Client: The target is an enoyl-CoA hydratase from unclassified Betaproteobacteria: MSLIVEKRGAVGWIVLNQPQKRNAINDAMWRGIPEAMARFDADREVRCVAFRGAGTEAFASGADISEFAKIRAERAAVAHYDDLLDRVLHSIQGSPKPSVAMIYGFCMGGGLEIALACDLRYCGRSGQFGIPAAKLGLAYSIEGHKRLLETVGHARAREIMFLGRRYPAEEALAMGLVHKVLADENLQGFVEDVIKTLVENAPLSIANSKTQIEEYVKACGAADQARMQAAIERCAKSADYEEGRRAFMEKRKPRFTGS

My starting nanobody is: QVQLQESGGGLVQAGGSLRLSCAASGTTVEDNDMGWYRQAPGKERELVASILPNGVTFYADSVKGRFTISRDNAKNTVYLQMNSLKPEDTAVYYCAVEDPRYWFLALGFYYWGQGTQVTVSS

Predicted structure:
């Protein structure tokens, strides 16, 4: 199964499980996460939700390559993918329970968005982070930009989104993408100690803090949704969008023209 | 044109050691994600070890503590030191390079070597 959902004592584990594809996120995984969150939210014995990728090469590398090709070939699928992503992000952010991302290796694109939706992020020195939308000619989602901005501030968000760089763990720490970097062999033990603390602390106190923080973040400013959606549409309808797809399939550097 | 040439494979008794080498041309081992993969008969190709430009390494659980990936940037060569070999390590071993500018698409863009056979007798 591409998504493993397991209750382990007071902890609900969600494992992104396509290790042969660096845990790329397919449609079943996108649909399964809100269902898993709803299950754990309803279970009074579950005090904390934890996310990881299978193995130690990746948390998640982003969308599955077959899903990527499908989205670019079917314009209606762009709206569907954005809806799936939004439901995932909202299910994690809206949960009354604290969430922790345990990150080994690659954490990119949609995988990084899942990690950003979590309350806490810890990674090994193997951590590699980025959002390569600009390198692919992709219009990145409204909710994706919002959560990134909320986490790292606008200055770092601009660098991440405009350059499409890959950032190693220590740079990710410096820009605020993760709370702490550990040696890979120490990461699991550290995260287990964090989870133990979360499980032992008062659940309603944590839920109160999470709710208030999320409400303050939402109130930060009024964004013009129509203007943002128009920017997405211009990118999605562009020749550069198609060139990004062709260059990927042809294993060459894309030649973007701005049209 | 990227080319990778593996060497160092062979037959070895269980408990023994081998060192695989991968000489690269058309690319630099210092600037790219380099890896060793293996494929046993009837099985899918699997990651064994990889090394990133910043020196970060990844290992399959089955080889941790026994195998070490390293590189010599001056010789443009990547190595896999394989210690405490087991019959289960028997496979064709492939060197691979992934362009870090495009790795994020799950399957990556890999260039592969021709492979070198490693056979571990019991």
């Amino acid at each position: 199964m591409s998504l493993i959902v397991e209750k382990r004592g007071a902890v609900g584990w969600i494992v992104l499980n396509q290790p042969q594809k660096r845990n790329a996120i397919n449609d079943a995984m996108w649909r399964g996460i809100p269902e898993a969150m709803a299950r754990f939210d309803a279970d009074r014995e579950v005090r904390c939700v934890a996310f990881r990728g299978a193995g130690t090469e990746a948390f998640a590398s982003g969308a599955d390559i077959s899903e990527f090709a499908k989205i670019r070939a079917e314009r209606a699928a762009v709206a569907h993918y954005d809806d799936l992503l939004d439901r995932v992000l909202h299910s994690i952010q809206g949960s009354p329970k604290p969430s922790v991302a345990m990150i080994y290796g690659f954490c990119m694109g949609g995988g990084l968005e899942i990690a950003l939706a979590c309350d806490l992020r810890y990674c090994g020195r193997s951590g590699q982070f980025g959002i390569p939308a600009a390198k692919l000619g992709l219009a990145y989602s409204i909710e994706g930009h919002k959560r990134l901005l909320e986490t790292v501030g606008h200055a770092r968000a601009r660098e991440i989104m405009f350059l499409g760089r890959r950032y190693p763990a220590e740079e990710a720490l410096a820009m605020g993408l993760v709370h702490k970097v550990l040696a890979d062999e120490n990461l699991q033990g550290f995260v287990e100690d964090v989870i133990k603390t979360l499980v032992e602390n008062a659940p309603l106190s944590i839920a109160n803090s999470k709710t208030q923080i999320e409400e303050y973040v939402k109130a930060c400013g009024a964004a013009d949704q129509a203007r943002m959606q128009a920017a997405i549409e211009r990118c999605a309808k562009s020749a550069d969008y198609e060139e990004g797809r062709r260059a990927f399939m042809e294993k060459r550097k894309p030649r973007f023209t701005g049209s | 044109q990227v080319q990778l040439q593996e060497s160092g494979g062979g037959l070895v008794q269980a408990g023994g050691s081998l060192r695989l080498s991968c000489a690269a041309s058309g690319t630099t081992v210092e600037d790219n994600d380099m890896g060793w993969y293996r494929q046993a008969p009837g099985k899918e190709r699997e990651l064994v070890a990889s090394i990133l430009p910043n020196g970060v390494t990844f290992y399959a659980d089955s080889v941790k503590g026994r195998f070490t990936i390293s590189r010599d940037n001056a010789k443009n060569t990547v190595y896999l030191q394989m210690n405490s070999l087991k019959p289960e390590d028997t496979a064709v071993y492939y060197c691979a390079v992934e362009d870090p500018r495009y790795w994020f698409l799950a399957l990556g863009f890999y260039y592969w070597g021709q492979g070198t056979q490693v056979t571990v007798s019991s």

Numbering each chain sequentially, what does the site look like?

Consultant: It is rich in lysine and arginine, with hydrophobic patches between. The binder's CDR2 lies against target Phe106 and Ser126, while its CDR3 reaches target Arg22, Lys135, Leu136 and Phe248. All structures and binding changes here are predictions, not measurements.

Client: With tyrosine in place of Arg101, does the binder become less sticky?

Consultant: No, it is predicted to become stickier. The CDR3 arginine only grazes target Lys135 and Lys253, whereas tyrosine packs against Lys135 and hydrogen-bonds to its backbone. A neutral ring probably suits these positive neighbours better. This variant becomes the reference.

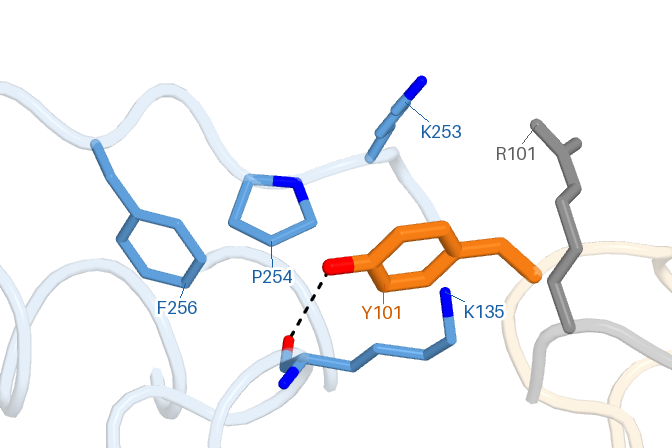
Tyrosine in place of Arg101 near target Lys135 and Lys253, with the old side chain gray, the new orange and the target blue. Throughout, dashed lines are the polar contacts of just the one model drawn; the discussion ignores those that don't recur across predictions.

Client: Is binding preserved with tyrosine in place of Phe109 and arginine in place of Tyr110?

Consultant: Preserved and improved, the predictions say, so both substitutions carry forward. Phe109 has no steady contact in the reference, but tyrosine packs against target Phe248 and Lys251 and hydrogen-bonds to the Phe248 backbone. That may outweigh placing positive Arg110 near target Arg22, which Tyr110 only brushes, though the effects aren't separated.

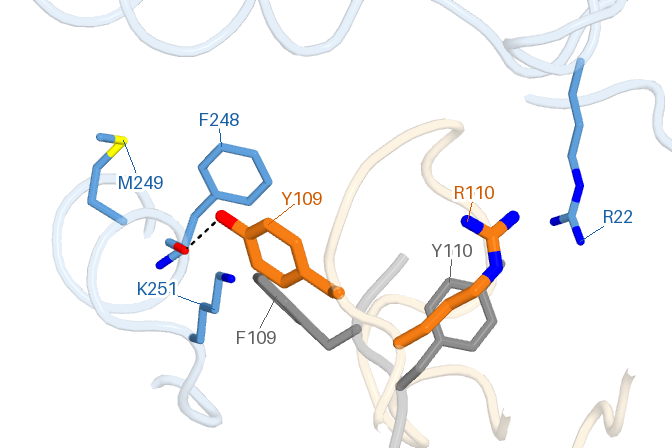
Tyrosine in place of Phe109 and arginine in place of Tyr110, with target Arg22, Phe248 and Lys251.

Client: How would threonine in place of Pro53 and methionine in place of Phe58 change the interaction?

Consultant: These CDR2 substitutions are expected to weaken it, so the reference stands. Threonine, like proline, hardly reaches target Arg166. Methionine keeps the ring's contacts with target Glu57 and Ser126 but loses Thr56, Gly105 and Phe106, a possible cause.

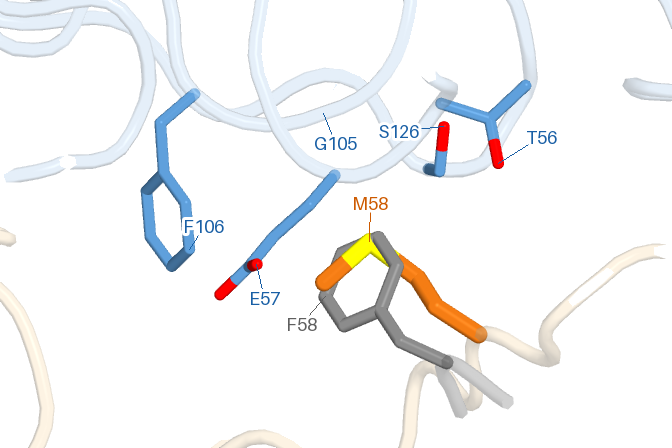
Methionine in place of Phe58, with target Thr56, Glu57, Gly105, Phe106 and Ser126.

Client: Is the binder less sticky with threonine in place of Pro53 and alanine in place of Glu98?

Consultant: No, stickier in the model, and this becomes the reference. Threonine now hydrogen-bonds to target Arg166, while alanine gives up a salt bridge to target Arg22. CDR3 contacts shift too: the binder's Leu105 backbone bonds to Arg22 and its Arg110 to the target Lys251 backbone, while its Tyr109 leaves target Phe248. Neither substitution can take sole credit.

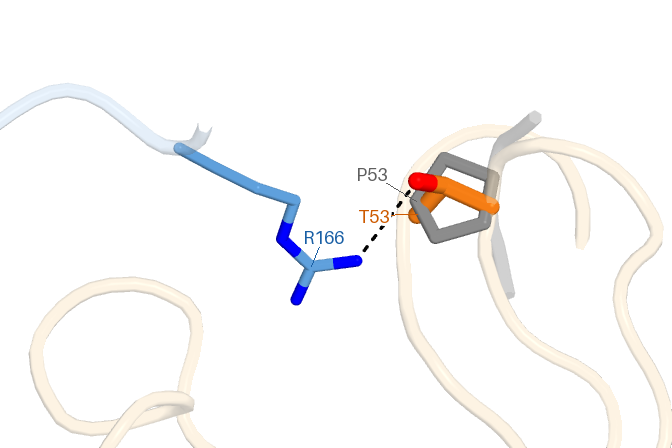
Threonine in place of Pro53, beside target Arg166.

Client: Does binding survive serine in place of Glu30 and aspartate in place of Leu107?

Consultant: Yes, predicted binding is essentially preserved, and the reference stays. Position 30, in CDR1, makes no steady contact either way. Neither does Leu107, and aspartate merely skims target Ile65.

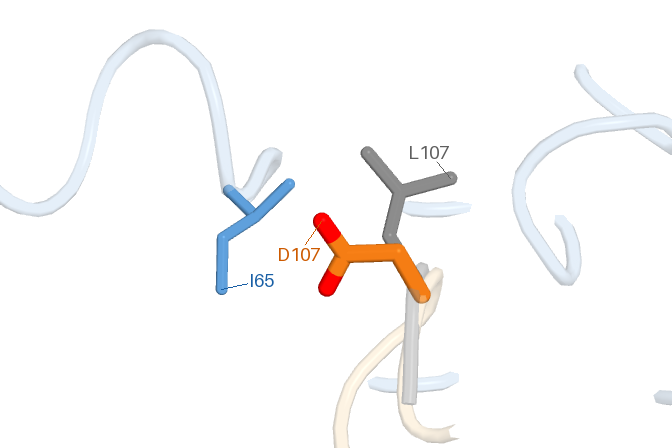
Aspartate in place of Leu107, near target Ile65.

Client: What would valine in place of Ser50 and arginine in place of Tyr101 do?

Consultant: They would greatly weaken the modelled interaction, so neither is kept. Position 50, in CDR2, has no steady target contact before or after. Arginine retains the bond to the target Lys135 backbone, but brings like charges together and loses packing on target Lys253. Repulsion fits the earlier result at 101, although valine may contribute indirectly.

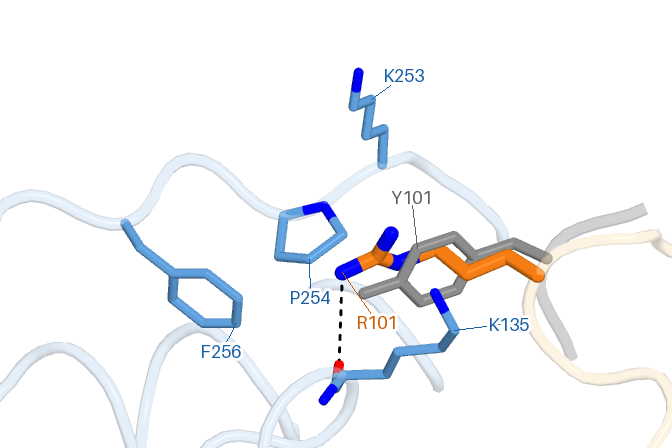
Arginine in place of Tyr101, with target Lys135, Lys253 and Pro254.

Client: Does stickiness drop with phenylalanine in place of Tyr102 and glycine in place of Ala106?

Consultant: Yes, predicted binding drops sharply, and the reference holds. Phenylalanine still packs on target Leu136 and Phe248 but, lacking a hydroxyl, loses the bond to the target Arg252 backbone. Glycine trades packing on target Lys21 for a backbone bond to target Arg22, and binder Tyr101 lets go of target Lys135. The missing hydroxyl, a looser loop or both could be responsible.

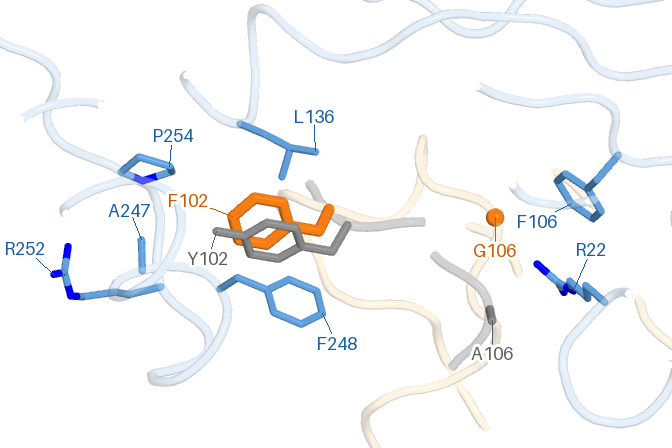
Phenylalanine in place of Tyr102 and glycine in place of Ala106, with target Arg22, Leu136, Phe248 and Arg252.

Client: Is binding maintained with threonine in place of Val56 and asparagine in place of Leu105?

Consultant: No, computed binding is reduced, so both are dropped. Threonine rests on target Ser126 as valine does. Asparagine keeps target Phe248 but loses leucine's packing on target Ile65 and its backbone bond to target Arg22. A polar group probably suits those hydrophobic neighbours poorly, though this variant doesn't isolate it.

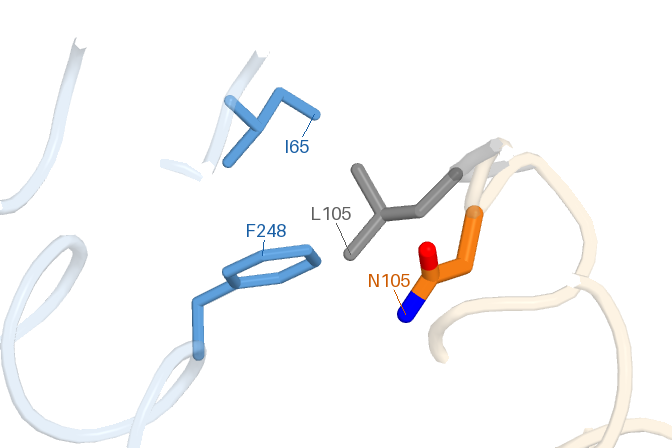
Asparagine in place of Leu105, with target Ile65 and Phe248.

Client: How would glutamate in place of Ala106 affect the interaction?

Consultant: It is predicted to weaken it, leaving the reference unchanged. Glutamate keeps alanine's contact with target Lys21 and adds Ala24, but approaches target Asp64. Even on a largely positive site, that local repulsion may outweigh extra packing.

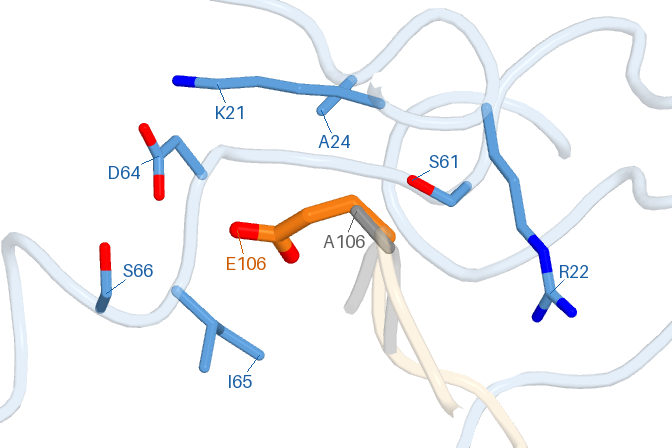
Glutamate in place of Ala106, with target Lys21, Ala24 and Asp64.

Client: Is the binder less sticky with alanine in place of Asp33 and serine in place of Tyr102?

Consultant: Yes, far less by prediction, and the variant is set aside. Alanine cannot form the CDR1 aspartate's salt bridge to target Arg166, and serine lacks the ring that lies on target Leu136 and Phe248. No reliable binding arrangement emerges, so the new contacts are unknown and either loss could matter.

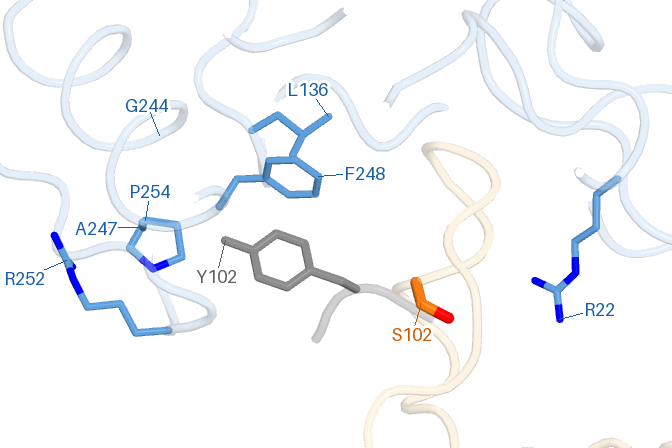
Serine in place of Tyr102, laid onto the reference pose, with target Leu136, Phe248 and Arg252.

Client: Is binding preserved with proline in place of Thr53 and tryptophan in place of Tyr101?

Consultant: Essentially yes, in the model, so the reference remains. Proline gives up the hydrogen bond to target Arg166. Tryptophan reproduces tyrosine's bond to the target Lys135 backbone and its packing on Lys135, Lys253 and Pro254. Either ring seems acceptable, though the two substitutions could offset each other.

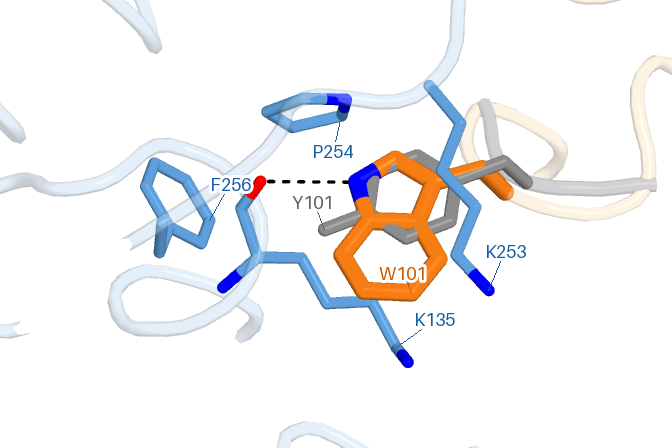
Tryptophan in place of Tyr101, with target Lys135, Lys253 and Pro254.

Client: How would aspartate in place of Leu107 act alone?

Consultant: It likely wouldn't change predicted binding, and it isn't adopted. Neither side chain holds a steady target contact, which may explain the tolerance.

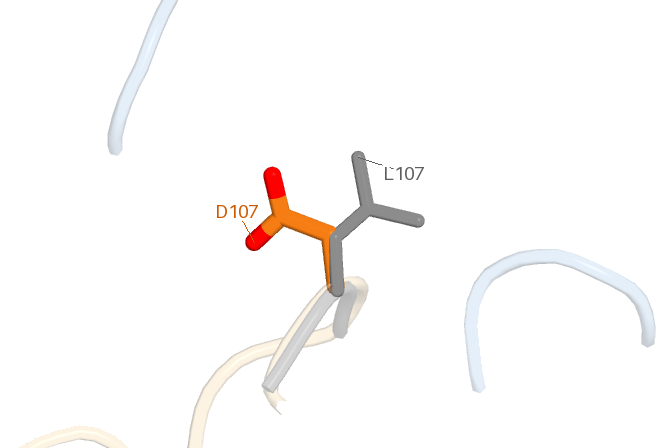
Aspartate in place of Leu107, with no target residue close enough to draw.

Client: Does methionine in place of Phe104 make the binder less sticky?

Consultant: Yes, it is expected to, so phenylalanine stays. Methionine keeps target Pro132 and Lys135 but loses Leu136. Binder Trp103 also leaves target Phe106, and binder Leu105 loses its bond to target Arg22, suggesting that the rigid ring helps seat its neighbours.

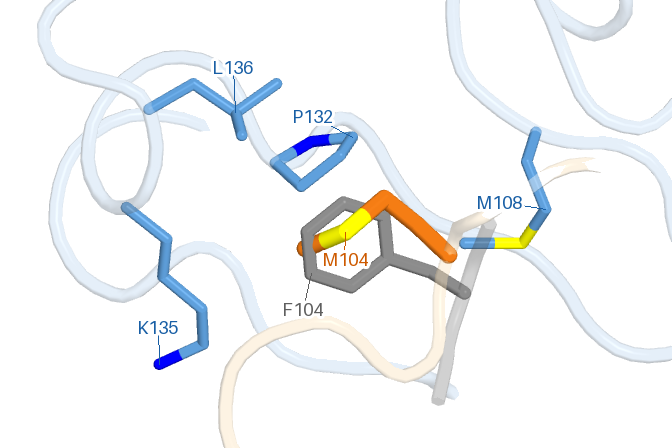
Methionine in place of Phe104, with target Pro132, Lys135 and Leu136.

Client: Does binding hold with glutamine in place of Phe58?

Consultant: Yes, computed binding is about the same, and the reference stays. Glutamine gives up packing on target Thr56, Glu57 and Gly105 but hydrogen-bonds to target Ser126 and the Thr56 backbone. Those bonds, which methionine doesn't make, may compensate for the ring.

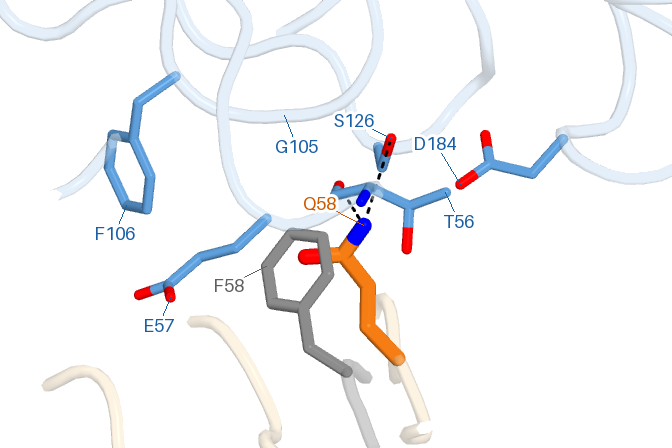
Glutamine in place of Phe58, with target Thr56, Glu57, Gly105 and Ser126.

Client: What would tryptophan in place of Tyr109 change?

Consultant: Likely nothing in predicted binding, so tyrosine stays. Both rings only graze target Arg22, so the larger one apparently has little to grip.

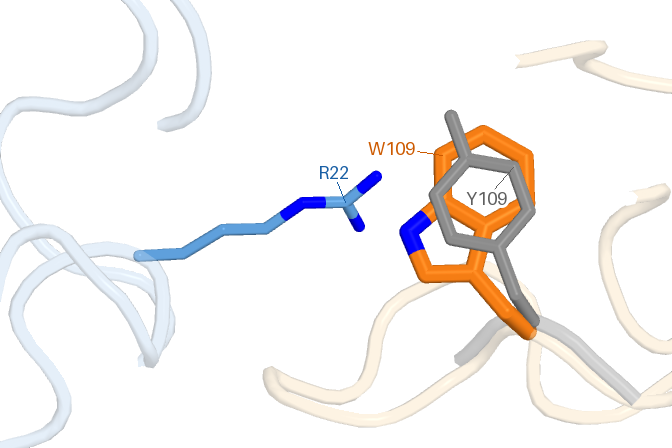
Tryptophan in place of Tyr109, near target Arg22.

Client: Which design is best overall?

Consultant: The reference carrying Thr53, Ala98, Tyr101, Tyr109 and Arg110: QVQLQESGGGLVQAGGSLRLSCAASGTTVEDNDMGWYRQAPGKERELVASILTNGVTFYADSVKGRFTISRDNAKNTVYLQMNSLKPEDTAVYYCAVADPYYWFLALGYRYWGQGTQVTVSS

It is predicted to bind far better than the start, with moderate confidence in the modelled interface.

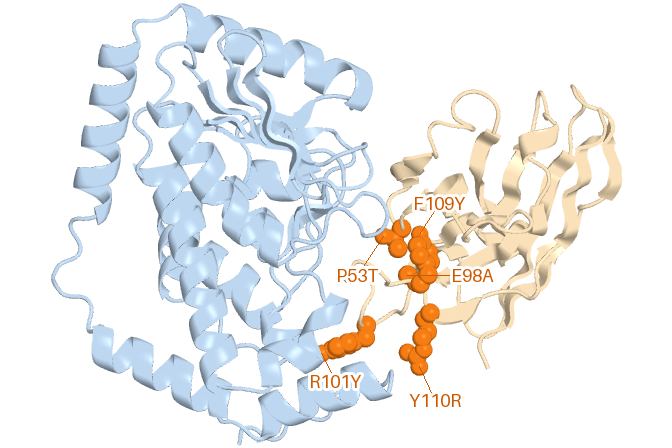
The final complex, with the target pale blue, the binder pale orange and the changed side chains as orange spheres.

Client: What does this target want from a binder?

Consultant: The predictions favor an aromatic, hydrophobic CDR3: tyrosine or tryptophan at 101 against target Lys135, and phenylalanine at 104 against target Pro132 and Leu136. With less direct evidence, they support the binder's Tyr102, Trp103, Leu105 and small Ala106, plus its Asp33 facing target Arg166. Binder position 58 accepts a ring or a hydrogen-bonding glutamine, while 107 and 109 show some latitude. They argue against arginine at 101, glutamate at 106, methionine at 104, and substitutions that shed packing without putting anything in its place.